The starting design was a minibinder of 82 residues, modelled against a bacteriohemerythrin from Archaea.

Target sequence: MSVRIVEIDEQHKGWLELVNYLYHSMRDGRSQEALALALKEMVDYSNNHFATEERLMKKYHYPHLELHRNEHESFRAKVRGYVENYNKENMVLAMDVVQFMSTWILNHIRTVDKGYSNYLIDKGIIRR

Starting binder sequence: NKLKELMKKYNIISKINRKVLDRLIKLAQKESGFSSKNKYYKLSELFKYAKSPEGKKLVKIAKKLMKKNQKLFDKMYEIKMQ

Modelled complex:
Amino acid sequence: MSVRIVEIDEQHKGWLELVNYLYHSMRDGRSQEALALALKEMVDYSNNHFATEERLMKKYHYPHLELHRNEHESFRAKVRGYVENYNKENMVLAMDVVQFMSTWILNHIRTVDKGYSNYLIDKGIIRR
Amino acid sequence: NKLKELMKKYNIISKINRKVLDRLIKLAQKESGFSSKNKYYKLSELFKYAKSPEGKKLVKIAKKLMKKNQKLFDKMYEIKMQ
Repeated sequence: MSVRIVEIDEQHKGWLELVNYLYHSMRDGRSQEALALALKEMVDYSNNHFATEERLMKKYHYPHLELHRNEHESFRAKVRGYVENYNKENMVLAMDVVQFMSTWILNHIRTVDKGYSNYLIDKGIIRR
Repeated sequence: NKLKELMKKYNIISKINRKVLDRLIKLAQKESGFSSKNKYYKLSELFKYAKSPEGKKLVKIAKKLMKKNQKLFDKMYEIKMQ
């Protein structure tokens, strides 16, 4: 996945590491502590990551900034629901979180790569 | 139902193993300087620090309980993905 902004690329990598950690920890019998950590990290990391993306998209006048803000808010609403429904013994919730995180981040990276990165290339801000 | 039964067994085994792993972490810290700087560390890294006879016994117990949980998880995951 080729996001040319190094800070955004590193944050996407950190997100994938969290997803892998949650899955393997659940398999090893550590689901309760891993789910709690993952939910906290989803909130903290997303807020920092979304702020980075929106700041850069605003800085470079990306025309679809509001579409990304709407997607970011939809993600926050989903995470809020997981936090509100958190139960230490709920493996079904943990599996739903893994599936959601995996699907969302892969689609998000693709959207940023095809939209924002191409915009920066077309404006001559970054190279192909 | 079947998924709820598996979750119950999984949670019971997980609770027992947490006590084993907590004791193992303390022993590894004291005897070998183990430090989990990476919050996403793998249990295999912890197990490398268990050099005393007590540590090795705890690793054996932890691995046995983990294997049981892995089988239960795989069954639950299969049911969820149907």

The binder's first and third helices lay over the target's stretch from Tyr23 to Glu33 and a neighbouring patch from Glu89 to Asp96. A binder loop reached toward the target's Leu18, Tyr21, Leu37 and Glu41. All structures here were computed, and each effect came from comparing predicted interfaces, with nothing measured.

## Candidate 1: Tyr77Ala

Tyr77, in the binder's third helix, rested against the target's Tyr23 and Met95. Replacing it with alanine was predicted to be very harmful. No reliable pose emerged, probably because a methyl group could not cover the surface that the ring had buried.

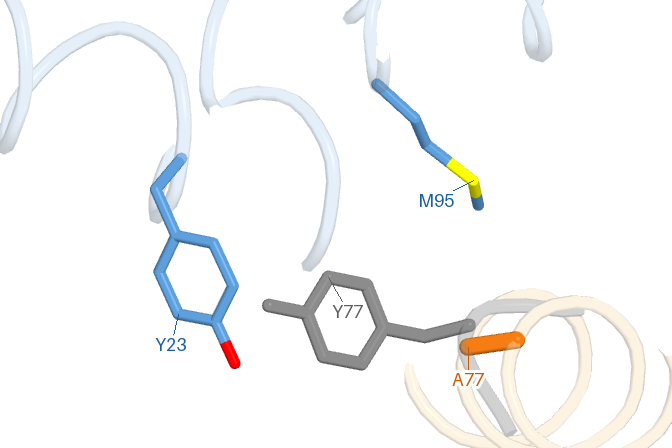
Tyr77Ala laid onto the earlier pose near Tyr23 and Met95, with the old side chain gray, the new one orange and target residues blue. In every panel, a dashed line is a polar contact in that particular model; the text follows the consensus of the predictions, so the two can differ.

## Candidate 2: Lys42Phe

Lys42, in the binder's loop, had no lasting contact with the target. Phenylalanine there was predicted to boost binding, and this became the best design so far. The ring settled against the target's Tyr21 and His24, aromatic neighbours that plausibly suited it better than a flexible, charged chain. The backbone of binder Tyr41 also gained hydrogen bonds to target Tyr21 and Arg30, and binder Tyr10 gained one to the Arg30 backbone.

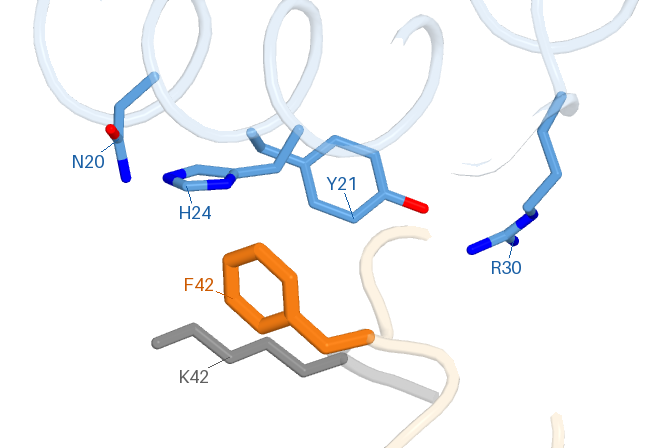
Lys42Phe with the target's Asn20, Tyr21, His24 and Arg30.

## Candidate 3: Met7Ile and Tyr10Ile

Both positions lay in the binder's first helix. Met7 touched the target's Asn90 and Met91, while Tyr10 lay against Gly29, Ser31 and Met91 and hydrogen-bonded to the backbone of Met26, Gly29, Arg30 and Ser31. The predicted effect was strongly negative, with no dependable pose. Isoleucine has no hydroxyl to sustain such bonds, although either replacement could have been responsible.

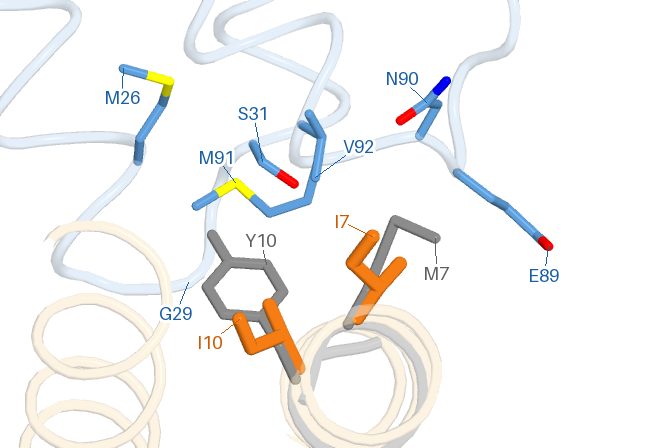
Met7Ile and Tyr10Ile laid onto the earlier pose near the target's Met26, Gly29, Ser31 and Met91.

## Candidate 4: Phe73Asp

From the binder's third helix, Phe73 nestled among the target's Tyr23, Met26, Arg27, Met91 and Met95. Aspartate was predicted to diminish binding sharply, and the binder could not be placed with confidence. A short, charged group probably left this largely hydrophobic site unfilled and was costly to bury.

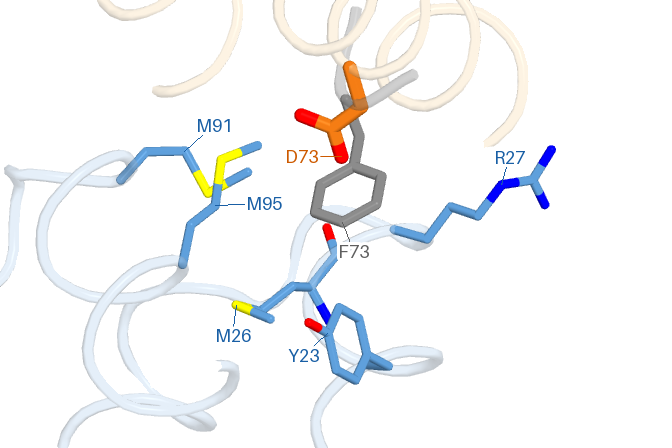
Phe73Asp laid onto the earlier pose among the target's Tyr23, Met26, Arg27, Met91 and Met95.

## Candidate 5: Met7Tyr

This candidate changed only binder Met7, the neighbour of target Asn90 and Met91. Tyrosine was predicted to be highly harmful and left the pose uncertain. The site may have needed methionine's slender, flexible chain, which neither a rigid ring nor the earlier branched isoleucine would imitate.

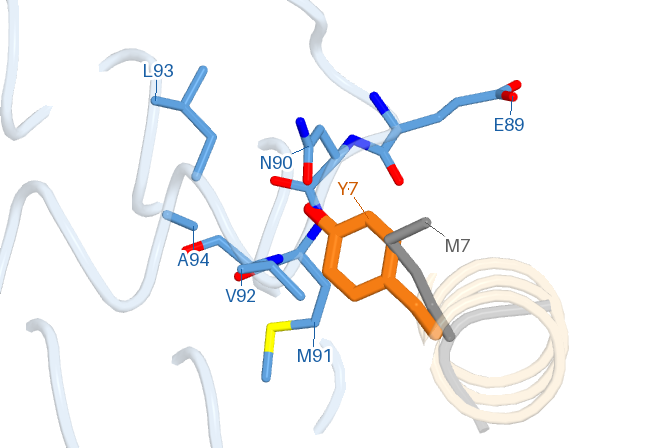
Met7Tyr laid onto the earlier pose beside the target's Glu89 to Ala94.

## Candidate 6: Tyr41Val

In the binder's loop, Tyr41 leaned on target Arg30, and its backbone hydrogen-bonded to target Tyr21 and Arg30. Valine was predicted to be harmless but offered no gain, so it was not kept. The packing disappeared while both bonds survived, suggesting that the backbone mattered more here than the ring.

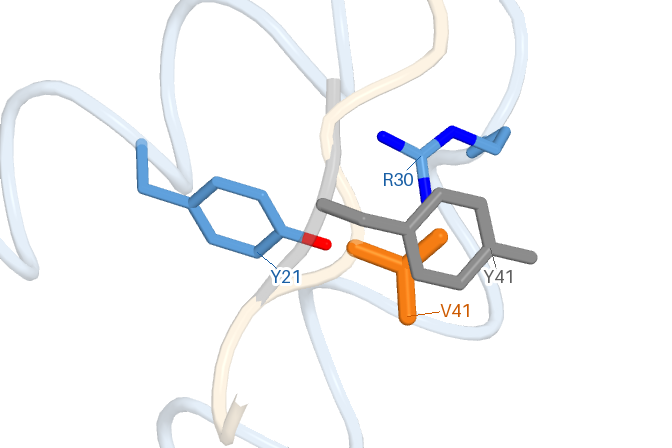
Tyr41Val with the target's Tyr21 and Arg30.

## Candidate 7: Leu3Lys

Near the start of the binder's first helix, Leu3 sat against the target's Val92. With lysine, the predicted effect was severely negative. The binder adopted another pose, in which Lys3 had no stable partner. A charged tip was probably a poor match for the nonpolar valine.

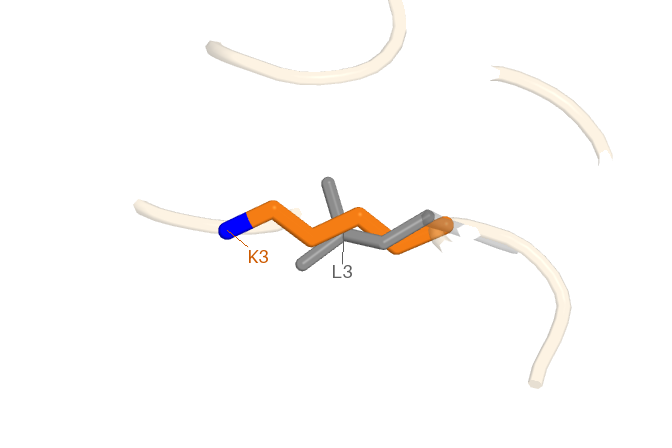
Leu3Lys with the old binder laid onto the new pose, where no target residue was near enough to draw.

## Candidate 8: Asn69Asp and Tyr77Phe

In the binder's third helix, Asn69 touched target Gly29 and Tyr77 touched target Tyr23. Together, the replacements were predicted to diminish binding greatly, and no trustworthy pose remained. Aspartate may have been repelled by the target's nearby Asp28, or the tyrosine hydroxyl may have mattered; the two effects could not be separated.

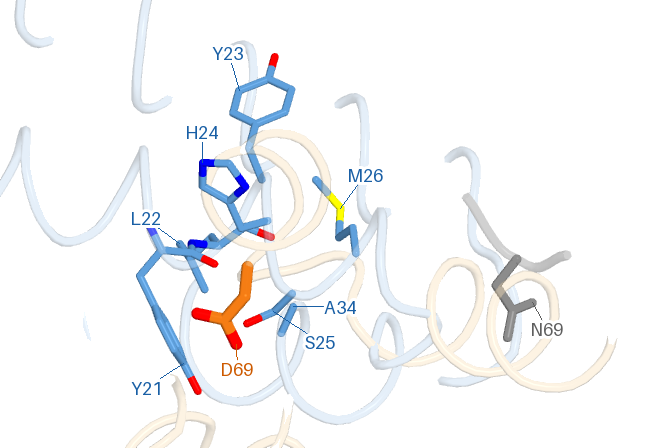
Asn69Asp laid onto the earlier pose, with the target's Tyr21 to Met26 and Ala34.

## Candidate 9: Lys80Gln

Late in the binder's third helix, Lys80 ran along the target's Val92 and Met95 and formed a salt bridge with Asp96. Glutamine was predicted to do great harm, leaving the binder without a convincing placement. Being shorter and neutral, it probably gave up both the charge pairing and some packing.

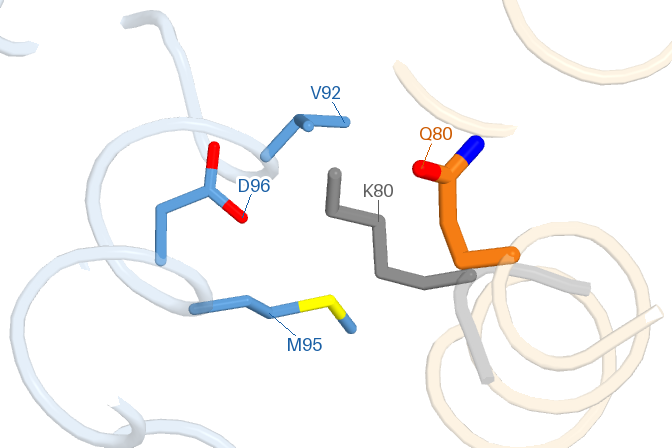
Lys80Gln laid onto the earlier pose near the target's Val92, Met95 and Asp96.

## Candidate 10: Leu43Asp

Leu43, in the binder's second helix, lay against the target's Arg30. The predicted effect of aspartate was neutral, and leucine stayed. Asp43 formed a salt bridge with Arg30, and binder Tyr77 regained its contact with target Met95. The charge pair apparently just made up for the lost leucine packing.

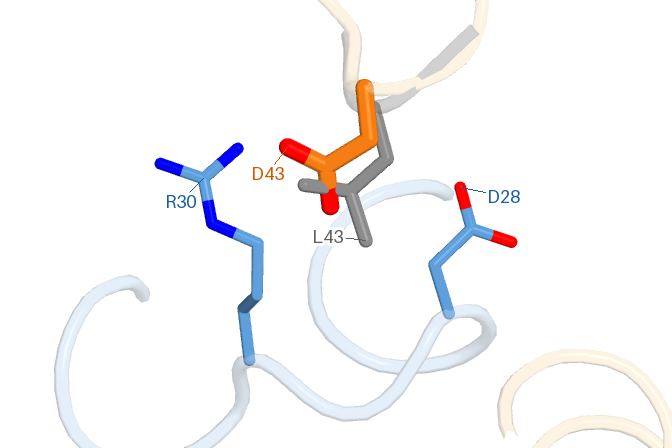
Leu43Asp with the target's Asp28 and Arg30.

## Candidate 11: Leu3Met and Asn17Gln

In the binder's first helix, Leu3 touched target Val92, whereas Asn17 had no consistent partner. The pair was predicted to be helpful and joined Phe42 in the best design so far. Met3 kept a nonpolar contact with Val92, and Gln17, one carbon longer than asparagine, hydrogen-bonded to the backbone of target Asp28. Binder Asn11 and Tyr77 also picked up contacts with target Glu89 and Met95, respectively. The extra reach may have helped, but neither replacement was tested alone.

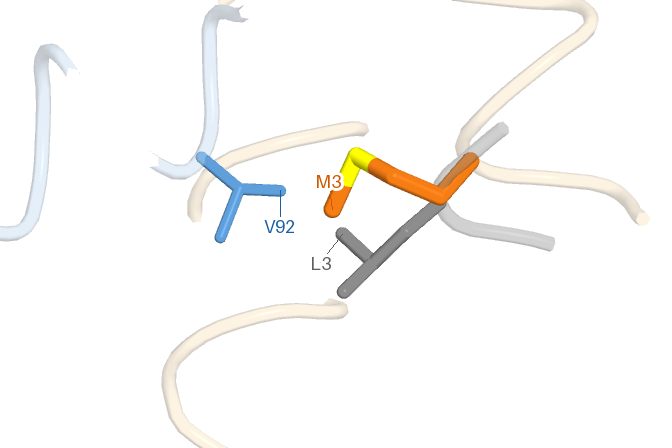
Leu3Met beside the target's Val92.

## Candidate 12: Arg18Leu and Lys80Tyr

Arg18, in the binder's first helix, only grazed target Gln32, while binder Lys80 met target Val92, Met95 and Asp96. A large negative effect was predicted. The binder moved to a different pose, with Leu18 against target Asp96 and Tyr80 against target Lys13, Leu16 and Ile109. Losing either positive charge might have unsettled the original arrangement.

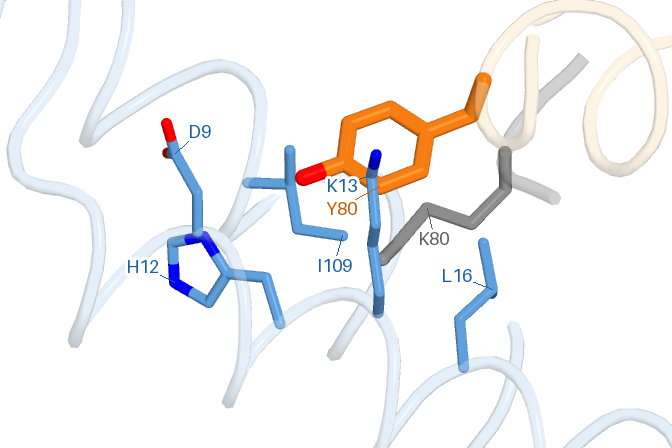
Lys80Tyr with the old binder laid onto the new pose, near the target's Lys13, Leu16 and Ile109.

## Candidate 13: Met66Gln

Met66, in the binder's third helix, rested on the target's Asp28. Glutamine was predicted to leave binding about unchanged and was not carried forward. It kept the contact and added a hydrogen bond to Asp28, which perhaps merely replaced bonds to water.

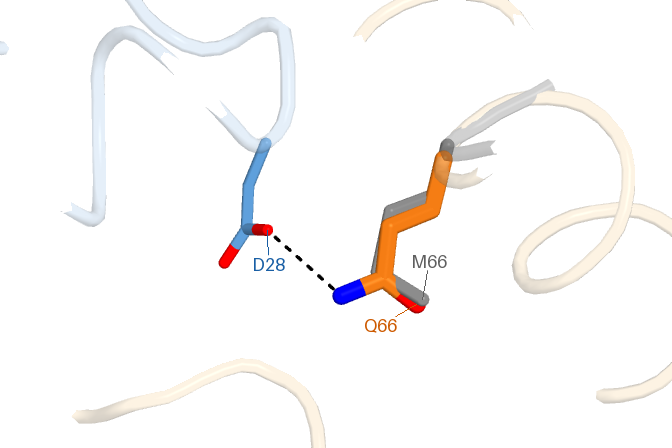
Met66Gln beside the target's Asp28.

## Candidate 14: Leu21Gly

The binder's first helix pressed Leu21 against the target's Arg30. Glycine was predicted to diminish binding. That contact vanished, along with binder Gln17's bond to target Asp28, binder Tyr41's bond to target Tyr21 and binder Leu43's packing on Asp28. Removing the side chain, and making the helix more flexible, probably loosened the whole neighbourhood.

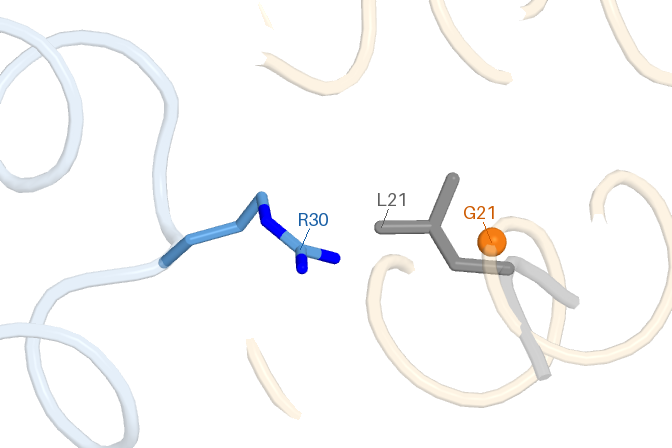
Leu21Gly beside the target's Arg30.

## Candidate 15: Tyr40Met and Lys80Tyr

From the binder's loop, Tyr40 touched the target's Leu18, Tyr21 and Leu37; binder Lys80 still paired with target Asp96. The combination was predicted to be harmful. Tyr80 lay against target Met95 and Asp96, trading the salt bridge for a hydrogen bond. Met40 found no regular contact, binder Tyr41 lost both backbone bonds, and binder Phe42 left target Tyr21. This suggested that Tyr40 had anchored the loop, though the lost charge could also have contributed.

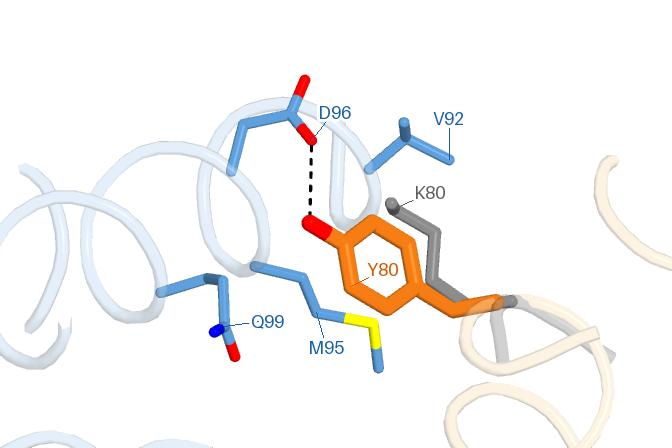
Lys80Tyr with the target's Val92, Met95, Asp96 and Gln99.

## Candidate 16: Arg18Leu

Here binder Arg18, which just brushed target Gln32, was replaced alone. Leucine was predicted to be very harmful, and no credible pose was found. So faint a contact did not explain the loss. Arg18 had paired with target Glu33 in the starting design, so its charge may still have mattered.

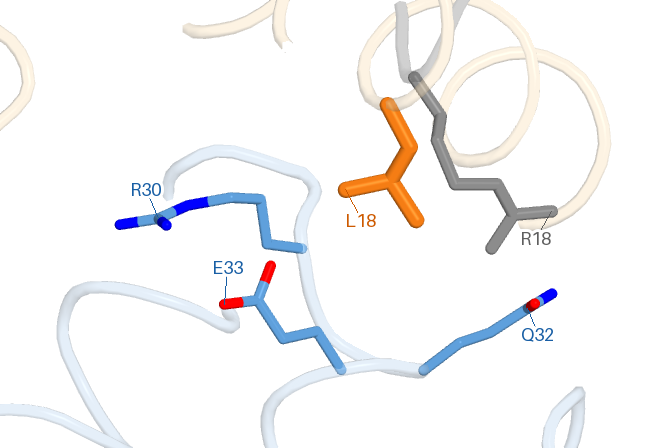
Arg18Leu laid onto the earlier pose near the target's Arg30, Gln32 and Glu33.

## What the predictions favored

The best design overall was candidate 11, carrying Leu3Met, Asn17Gln and Lys42Phe. Its interface was confidently modelled, and it was predicted to bind far better than the starting design.

Final binder sequence: NKMKELMKKYNIISKIQRKVLDRLIKLAQKESGFSSKNKYYFLSELFKYAKSPEGKKLVKIAKKLMKKNQKLFDKMYEIKMQ

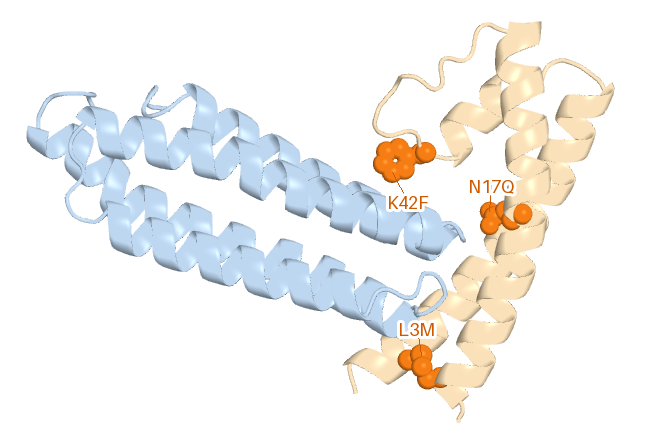
The final complex, with the target pale blue, the binder pale orange and the side chains that differ from the start as orange spheres.

The predictions favored covering the target's Tyr23, Met26, Met91, Val92 and Met95 with hydrophobic side chains: aromatic rings at binder positions 73 and 77, a flexible methionine at 7, and a nonpolar chain at 3. They also favored Phe42 against target Tyr21 and His24, and Leu21 against target Arg30. Positive charge appeared useful at binder position 80, facing Asp96, and less explicably at 18.

Binder Tyr10 and Gln17, which bonded to the target's backbone between Met26 and Ser31, belonged to the preferred arrangement, as did Tyr40 and Asn69, although each was changed only alongside another residue. Positions 41, 43 and 66 tolerated the replacements tried, but new polar bonds at 43 and 66 brought no predicted gain. The changes to avoid were charges on the hydrophobic patch, shrinking the side chains at 21, 73 or 77, a bulky ring at 7, and neutralizing Arg18 or Lys80.